Nanobody variants against a helix-turn-helix domain-containing protein

The target was a helix-turn-helix domain-containing protein from Actinomycetes.

Target sequence: MMSSTLAEALVLRLLQPGGQLTDRQVADGTGLSLRRTRRALRSLHHIGFLRQPPHRQAWELSLSGHAYTKTPTGQAMLDVPRSEITT

Starting nanobody, numbered sequentially along the chain: QVQLVETGGGLVQPGGSLRLSCAASGFTFEEWSMGWARQVPGKGLEWVSYISLGGKTYYQSSVKGRFTISRDNAKSTVYLQMNSLKPEDTAVYYCARITLLGLDLGLSEDTAFWGQGTQVTVSS

Predicted starting complex, target first:
């Protein structure tokens, strides 16, 4: 199943300030389940917005991911409810 | 199974208005940004409008000020109000679920979903 726009946006927004976070740290910060978090991370990695440094088991924005967050489209897609999922 | 069903198209004179509706089912509607794309005769598919989960709206420059996108999460429905229609707006209009790649209408194997489309024809 595809990762939802909400899940992917929460992950990108969490990582936007910089730094490197593990799967579990991302799940904690976004409020997503670990399964949903991993799906979003892999989807974002596939499209080139995230990188995973060797030997670190952590995630960060790629150069393309940083560029995307500065575009009008990227800012629109990152405009989501708070870091926790709401109904 | 994911479904998107567009309605509201038709034949209208220049300067007229139409309201398109898109009924969505088979997924958690409120977790997805939604949008509209169109296939203009003799051209490829182009995005028209989308609405973010935070409620911000975005429009192609040729329709800005004339078209309004909205959504109703309780009804799992997205709308496109089209005013001041011009002959160049003639197209098949598709409702779409949007990924972070924007209007991902058929760009990836399992990630793009849109409906059958609804024909809008603007002619004297």
């Amino acid at each position: 199943m595809m990762s939802s726009t909400l899940a992917e946006a929460l992950v990108l927004r969490l990582l936007q300030p910089g730094g490197q976070l593990t799967d579990r740290q991302v799940a904690d910060g976004t409020g997503l389940s670990l399964r949903r978090t991993r799906r979003a991370l892999r989807s974002l990695h596939h499209i080139g917005f995230l990188r995973q440094p060797p030997h670190r088991q952590a995630w960060e924005l790629s150069l393309s991911g940083h560029a995307y967050t500065k575009t009008p489209t990227g800012q629109a897609m990152l405009d989501v409810p708070r870091s926790e999922i709401t109904t | 199974q994911v479904q998107l069903v567009e309605t509201g198209g038709g034949l209208v004179q220049p300067g007229g208005s139409l309201r398109l509706s898109c009924a969505a089912s088979g997924f958690t509607f409120e977790e997805w940004s939604m949008g509209w794309a169109r296939q203009v005769p003799g051209k490829g598919l182009e995005w028209v409008s989308y609405i973010s989960l935070g409620g911000k709206t975005y429009y192609q420059s040729s329709v800005k000020g004339r078209f309004t996108i909205s959504r109703d999460n309780a009804k799992s429905t997205v709308y496109l109000q089209m005013n001041s229609l011009k002959p160049e707006d003639t197209a098949v209009y598709y409702c779409a679920r949007i990924t972070l790649l924007g209007l991902d209408l058929g760009l990836s194997e399992d990630t793009a979903f849109w409906g059958q489309g609804t024909q809008v024809t603007v002619s004297s």

Nothing was measured in a lab: every structure and outcome was a computed prediction.

1. The first mutation was D104I, in CDR3, and predicted binding moved downward from the start. The binder's D104 had no stable contact with the target, so no lost interaction explained why the variant could not be confidently placed. The starting sequence remained the working design.

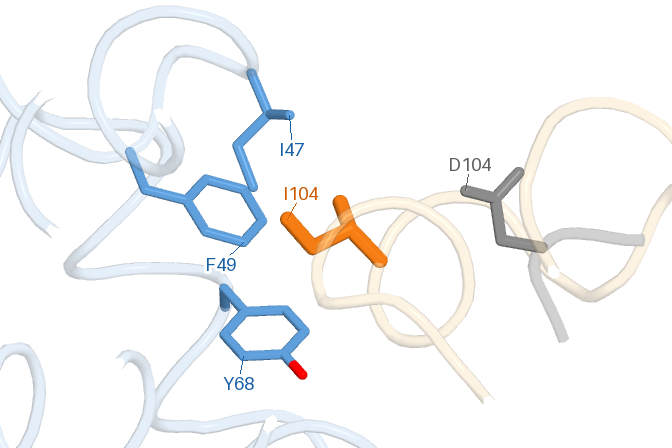
D104I overlaid on the earlier pose near target I47, F49 and Y68, with the old side chain gray, the new one orange and target residues blue. Dashes in these pictures mark polar contacts in a single prediction; the description keeps to bonds found in a majority of the models.

2. W32Q with D110I was flagged as probably looser than the working design in the prediction. W32 in CDR1 had rested against target M2, S3 and S4, while D110 in CDR3 only grazed M2. No reliable complex emerged. Losing the aromatic ring was a plausible cause, but the round did not separate the mutations.

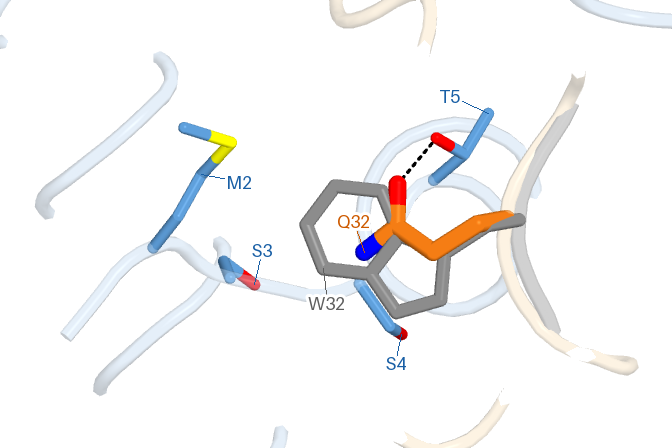
W32Q beside target M2, S3, S4 and T5.

3. With G54H in place, the target was predicted to be engaged far worse. G54 in CDR2 had made a backbone-to-backbone hydrogen bond with target D79, and the variant had no dependable placement. That close approach may have required glycine's small size or backbone flexibility.

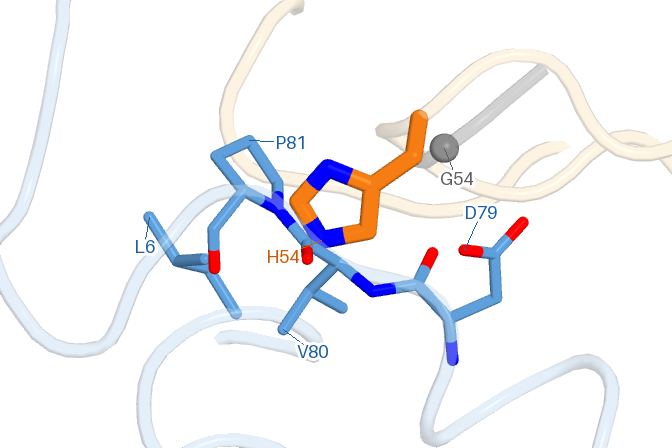
G54H overlaid on the earlier pose, with target L6, D79, V80 and P81.

4. Upon S33I and L100I, the modelled complex formed more readily. In CDR1, I33 kept serine's backbone hydrogen bond to target T5 and its packing against T5 and M77. In CDR3, I100 retained contacts with target E8, Y68 and M77 but lost L12. A more hydrophobic residue at binder position 33 may have suited the methionine, though neither mutation could be credited alone. Both entered the working design.

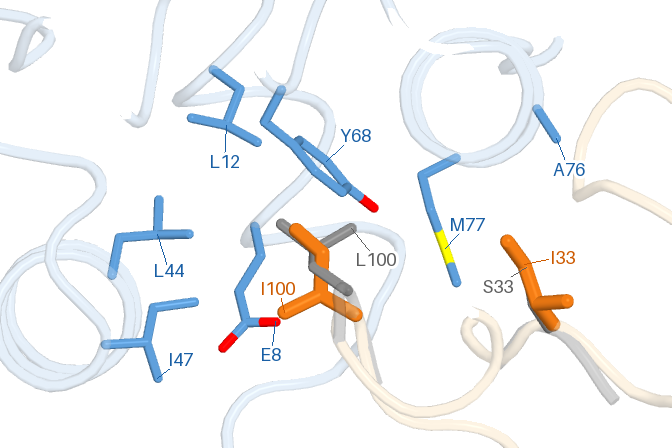
S33I and L100I among target E8, L12, Y68 and M77.

5. For I98W, the direction of predicted binding was downward. I98 in CDR3 had brushed target T5 and M77, whereas tryptophan brushed only T5. The larger ring thus added no packing of its own, although the binder's I100 regained target L12. These small shifts did not clearly explain the decline.

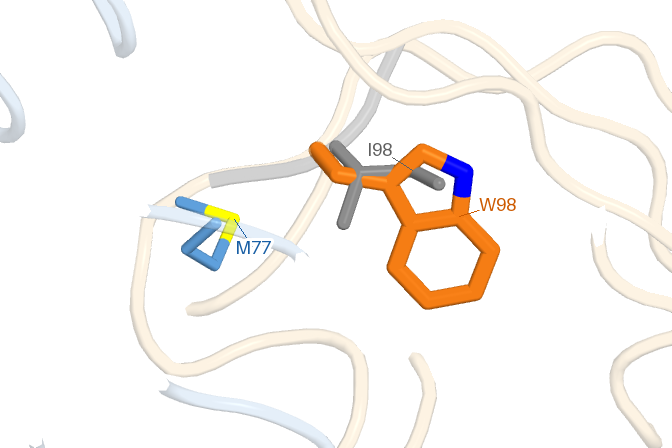
I98W near target M77.

6. E31Y with I100L was predicted to bind far more loosely than the working design. E31 in CDR1 had formed a salt bridge with target R36, a hydrogen bond to S4 and backbone bonds with T5 and L6. The variant could not be placed with confidence. Tyrosine removed the charge and leucine reversed part of round 4, so either could have contributed.

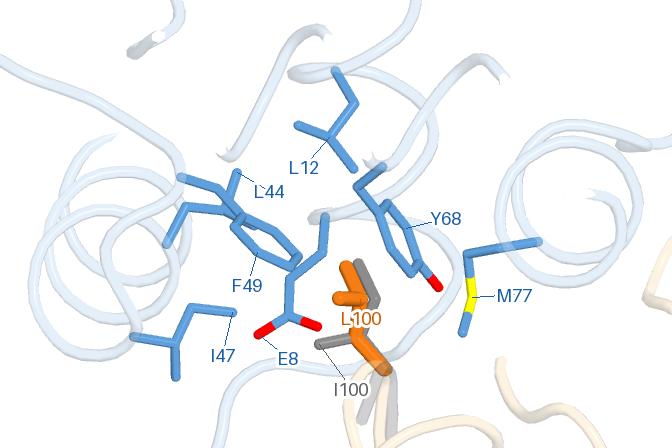
I100L among target E8, L12, I47, F49, Y68 and M77.

7. With E30R in place, predicted engagement of the target was far better. E30 in CDR1 had lacked a steady partner, but arginine formed a salt bridge with target E84. Reversing the charge likely turned an unfavorable neighbor into an attractive one. Elsewhere, the binder's I100 gained packing against target F49, and its L103 lost target M77. E30R was carried forward.

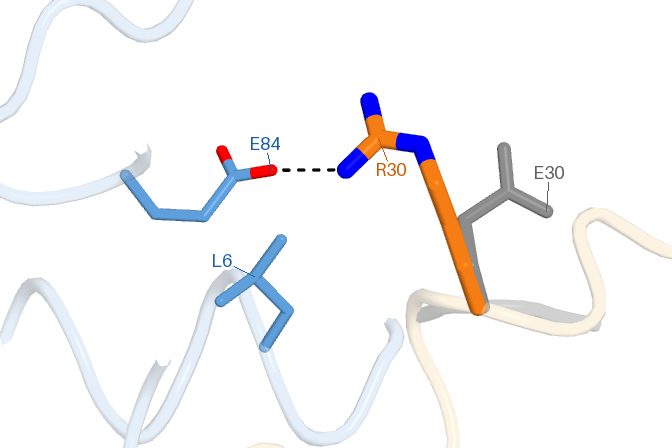
E30R with target L6 and E84.

8. Upon W32R, the complex was expected to form far less readily. Tryptophan's packing across target M2, S3 and S4 gave way to a hydrogen bond to the S3 backbone. The binder's L53 gained contact with target T5, but its I33 lost the backbone bond there, and its I100 and L103 lost target F49 and T73, respectively. A flexible, charged side chain apparently could not replace the broad ring.

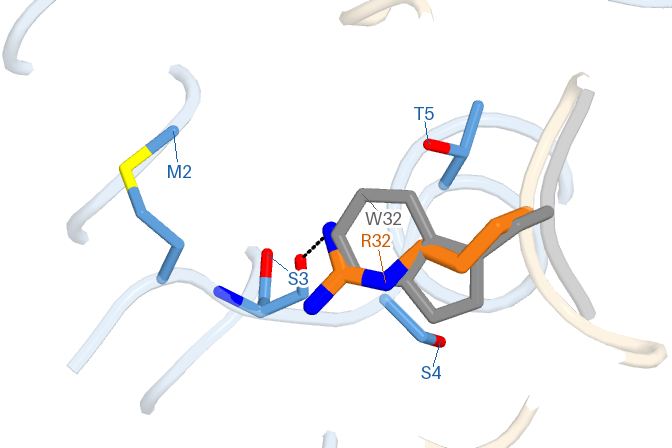
W32R beside target M2, S3, S4 and T5.

9. E31A sent predicted binding downward. Alanine preserved the backbone bonds with target T5 and L6 and the packing against L6, but lost the S4 hydrogen bond and the R36 salt bridge. Because the backbone contacts survived, this round suggested that the carboxylate itself mattered.

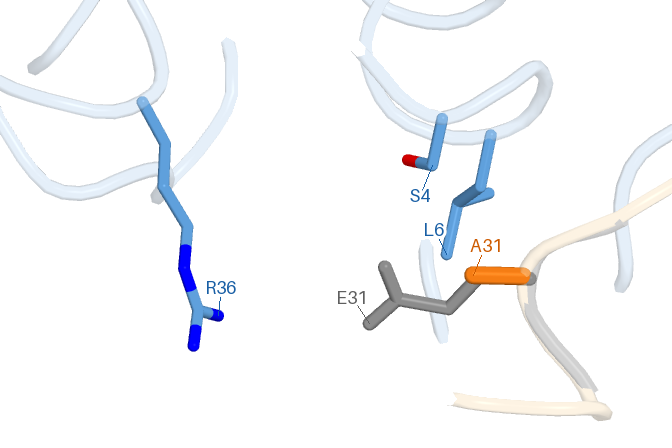
E31A with target S4, L6 and R36.

10. S52E was flagged by the prediction as probably far looser than the working design. S52 in CDR2 had nestled against target D79 and hydrogen-bonded to it, while the variant yielded no trustworthy arrangement. Glutamate likely crowded this spot and brought a negative charge up against another.

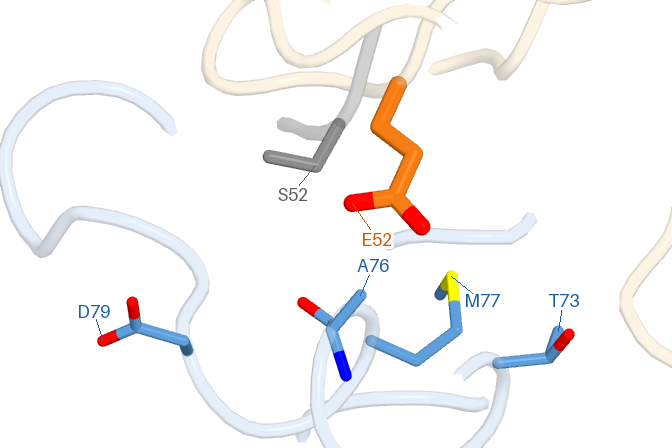
S52E among target T73, A76, M77 and D79.

11. With E31Y and K56N in place, the target was engaged worse in the model. The binder's Y31 kept the backbone pairing with target T5 and L6 and lay against S4, L6 and R36, but lacked the salt bridge and the S4 hydrogen bond. In CDR2, N56 replaced lysine's packing against target D79 with a hydrogen bond. The result fit a preference for glutamate at position 31, although K56N was never tested alone.

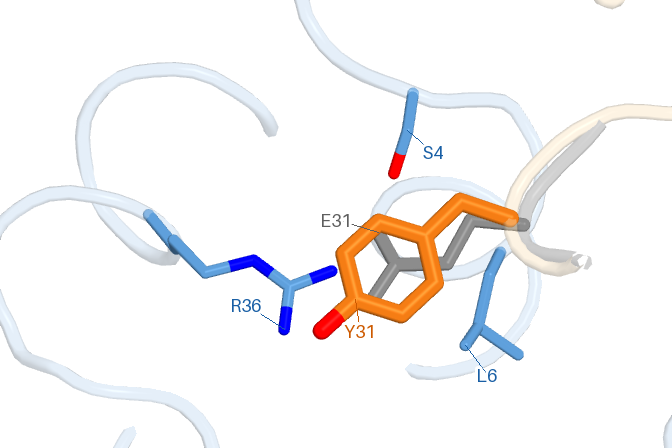
E31Y with target S4, L6 and R36.

12. Upon S52E and L53W, the computed complex formed far less readily. The binder's S52 had bonded to target D79, and its L53 had sat against target L6 and V80. The variant had no convincing placement. Since S52E alone had already caused a large drop, little could be inferred about tryptophan at position 53.

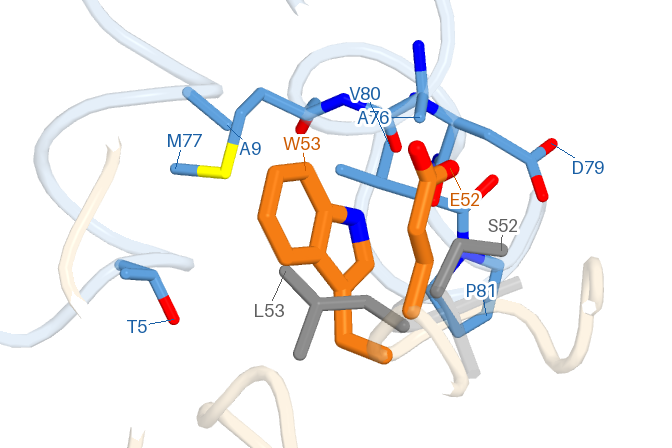
S52E and L53W overlaid on the earlier pose, with target T5, M77, D79 and V80.

13. For W32L, predicted binding moved sharply downward. Leucine gave up the packing across target M2, S3 and S4 and only skimmed T5. As with arginine, the binder's L53 gained contact with target T5 while its I33 lost the backbone bond there. Its L101 also lost target F49. Hydrophobicity alone seemed insufficient, pointing to tryptophan's size and flat shape.

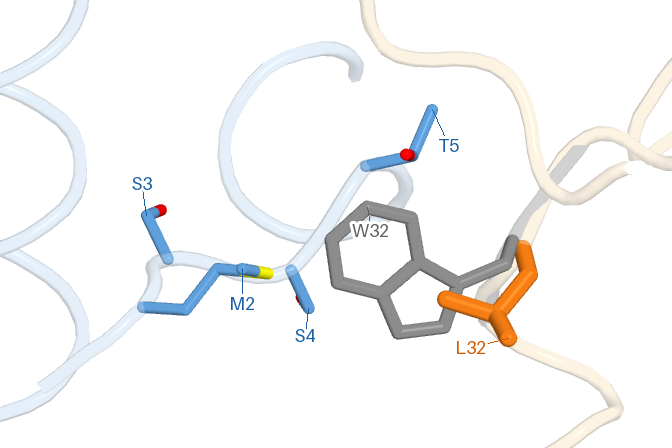
W32L beside target M2, S3, S4 and T5.

14. D104I, tried again, was predicted to bind more tightly than the working design. By now the binder's D104 touched and hydrogen-bonded to target T73. Isoleucine instead lay against target F49 and Y68, aromatic partners that plausibly suited a nonpolar side chain. Nearby, the binder's I100 gained target I47 but lost its backbone bond to Y68, its L101 lost target F49, and its L103 moved from target T73 to M77. Its K56 also gained a backbone bond to target D79. The mutation was kept. The contrast with round 1 suggested that its value depended on the mutations adopted in between.

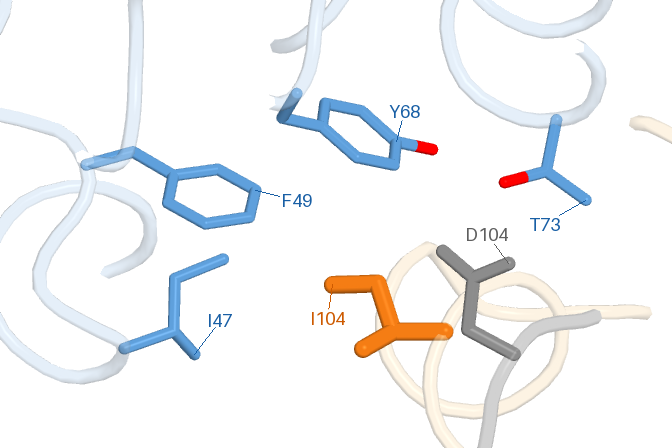
D104I among target I47, F49, Y68 and T73.

15. With K56H in place, the target was predicted to be engaged about as well as by the working design. Histidine still lay against target D79, with a hydrogen bond in place of the earlier backbone bond. The exchange appeared roughly even, and the binder kept K56.

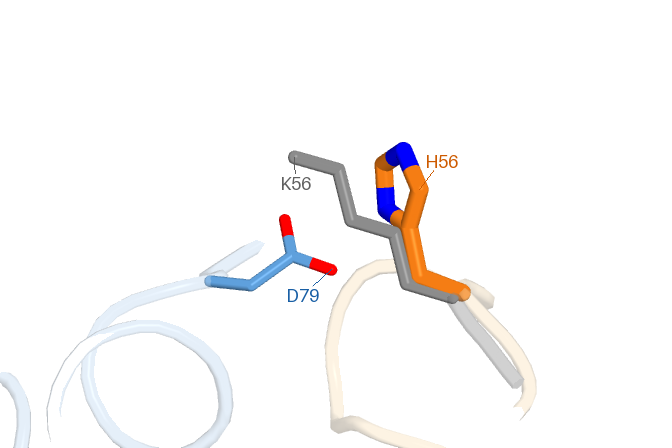
K56H beside target D79.

16. Upon G55K, the modelled complex formed about as readily. Both glycine and lysine at this CDR2 position made only glancing contact with target D79, which may explain why the positive charge brought no benefit. The binder's I98 gained a backbone bond to target T5, while its E31 lost one to T5 and its K56 lost one to target D79. The working design was unchanged.

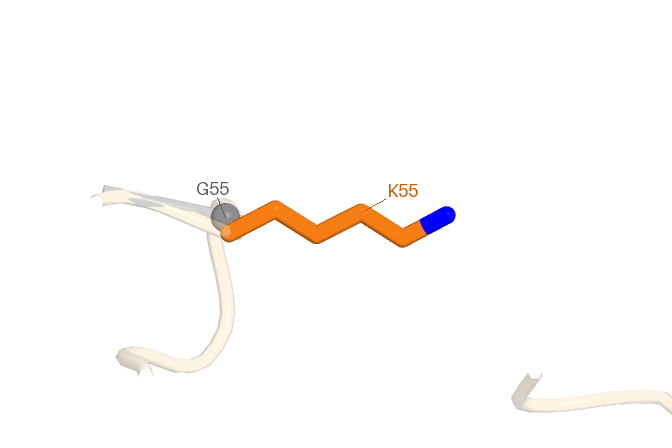
G55K, with no target residue close enough to be drawn.

The best design came from round 14 and carried E30R, S33I, L100I and D104I. It was predicted to bind far better than the start, with a confidently modelled interface.

Final sequence: QVQLVETGGGLVQPGGSLRLSCAASGFTFREWIMGWARQVPGKGLEWVSYISLGGKTYYQSSVKGRFTISRDNAKSTVYLQMNSLKPEDTAVYYCARITILGLILGLSEDTAFWGQGTQVTVSS

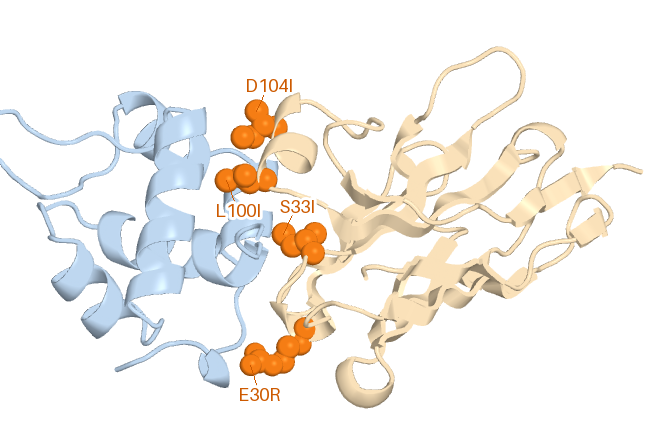
The whole final complex, with the target pale blue, the binder pale orange and the side chains that differ from the start as orange spheres.

In CDR1, the predictions favored complementary charges: arginine at 30 for target E84, and glutamate at 31 for target R36. They also favored tryptophan at 32 across target M2 to S4, with backbone hydrogen bonds to target T5 and L6 nearby. Isoleucine at 33, against target T5 and M77, was supported only jointly with isoleucine at 100.

In CDR2, they favored small residues around target D79, with serine at 52 and glycine at 54. The binder's L53 covered target L6 and V80, and its Y50 and Y58 met target A76. Positions 55 and 56 tolerated the single mutations tried. In CDR3, the favored surface was aliphatic, with I100, L101, L103 and I104 covering the target's patch of I47, F49, Y68 and M77.

The predictions argued against replacing the binder's W32, removing the acid at 31, putting glutamate at 52, or adding bulk at 54 or 98. They favored isoleucine at 104 only once the other retained mutations were present.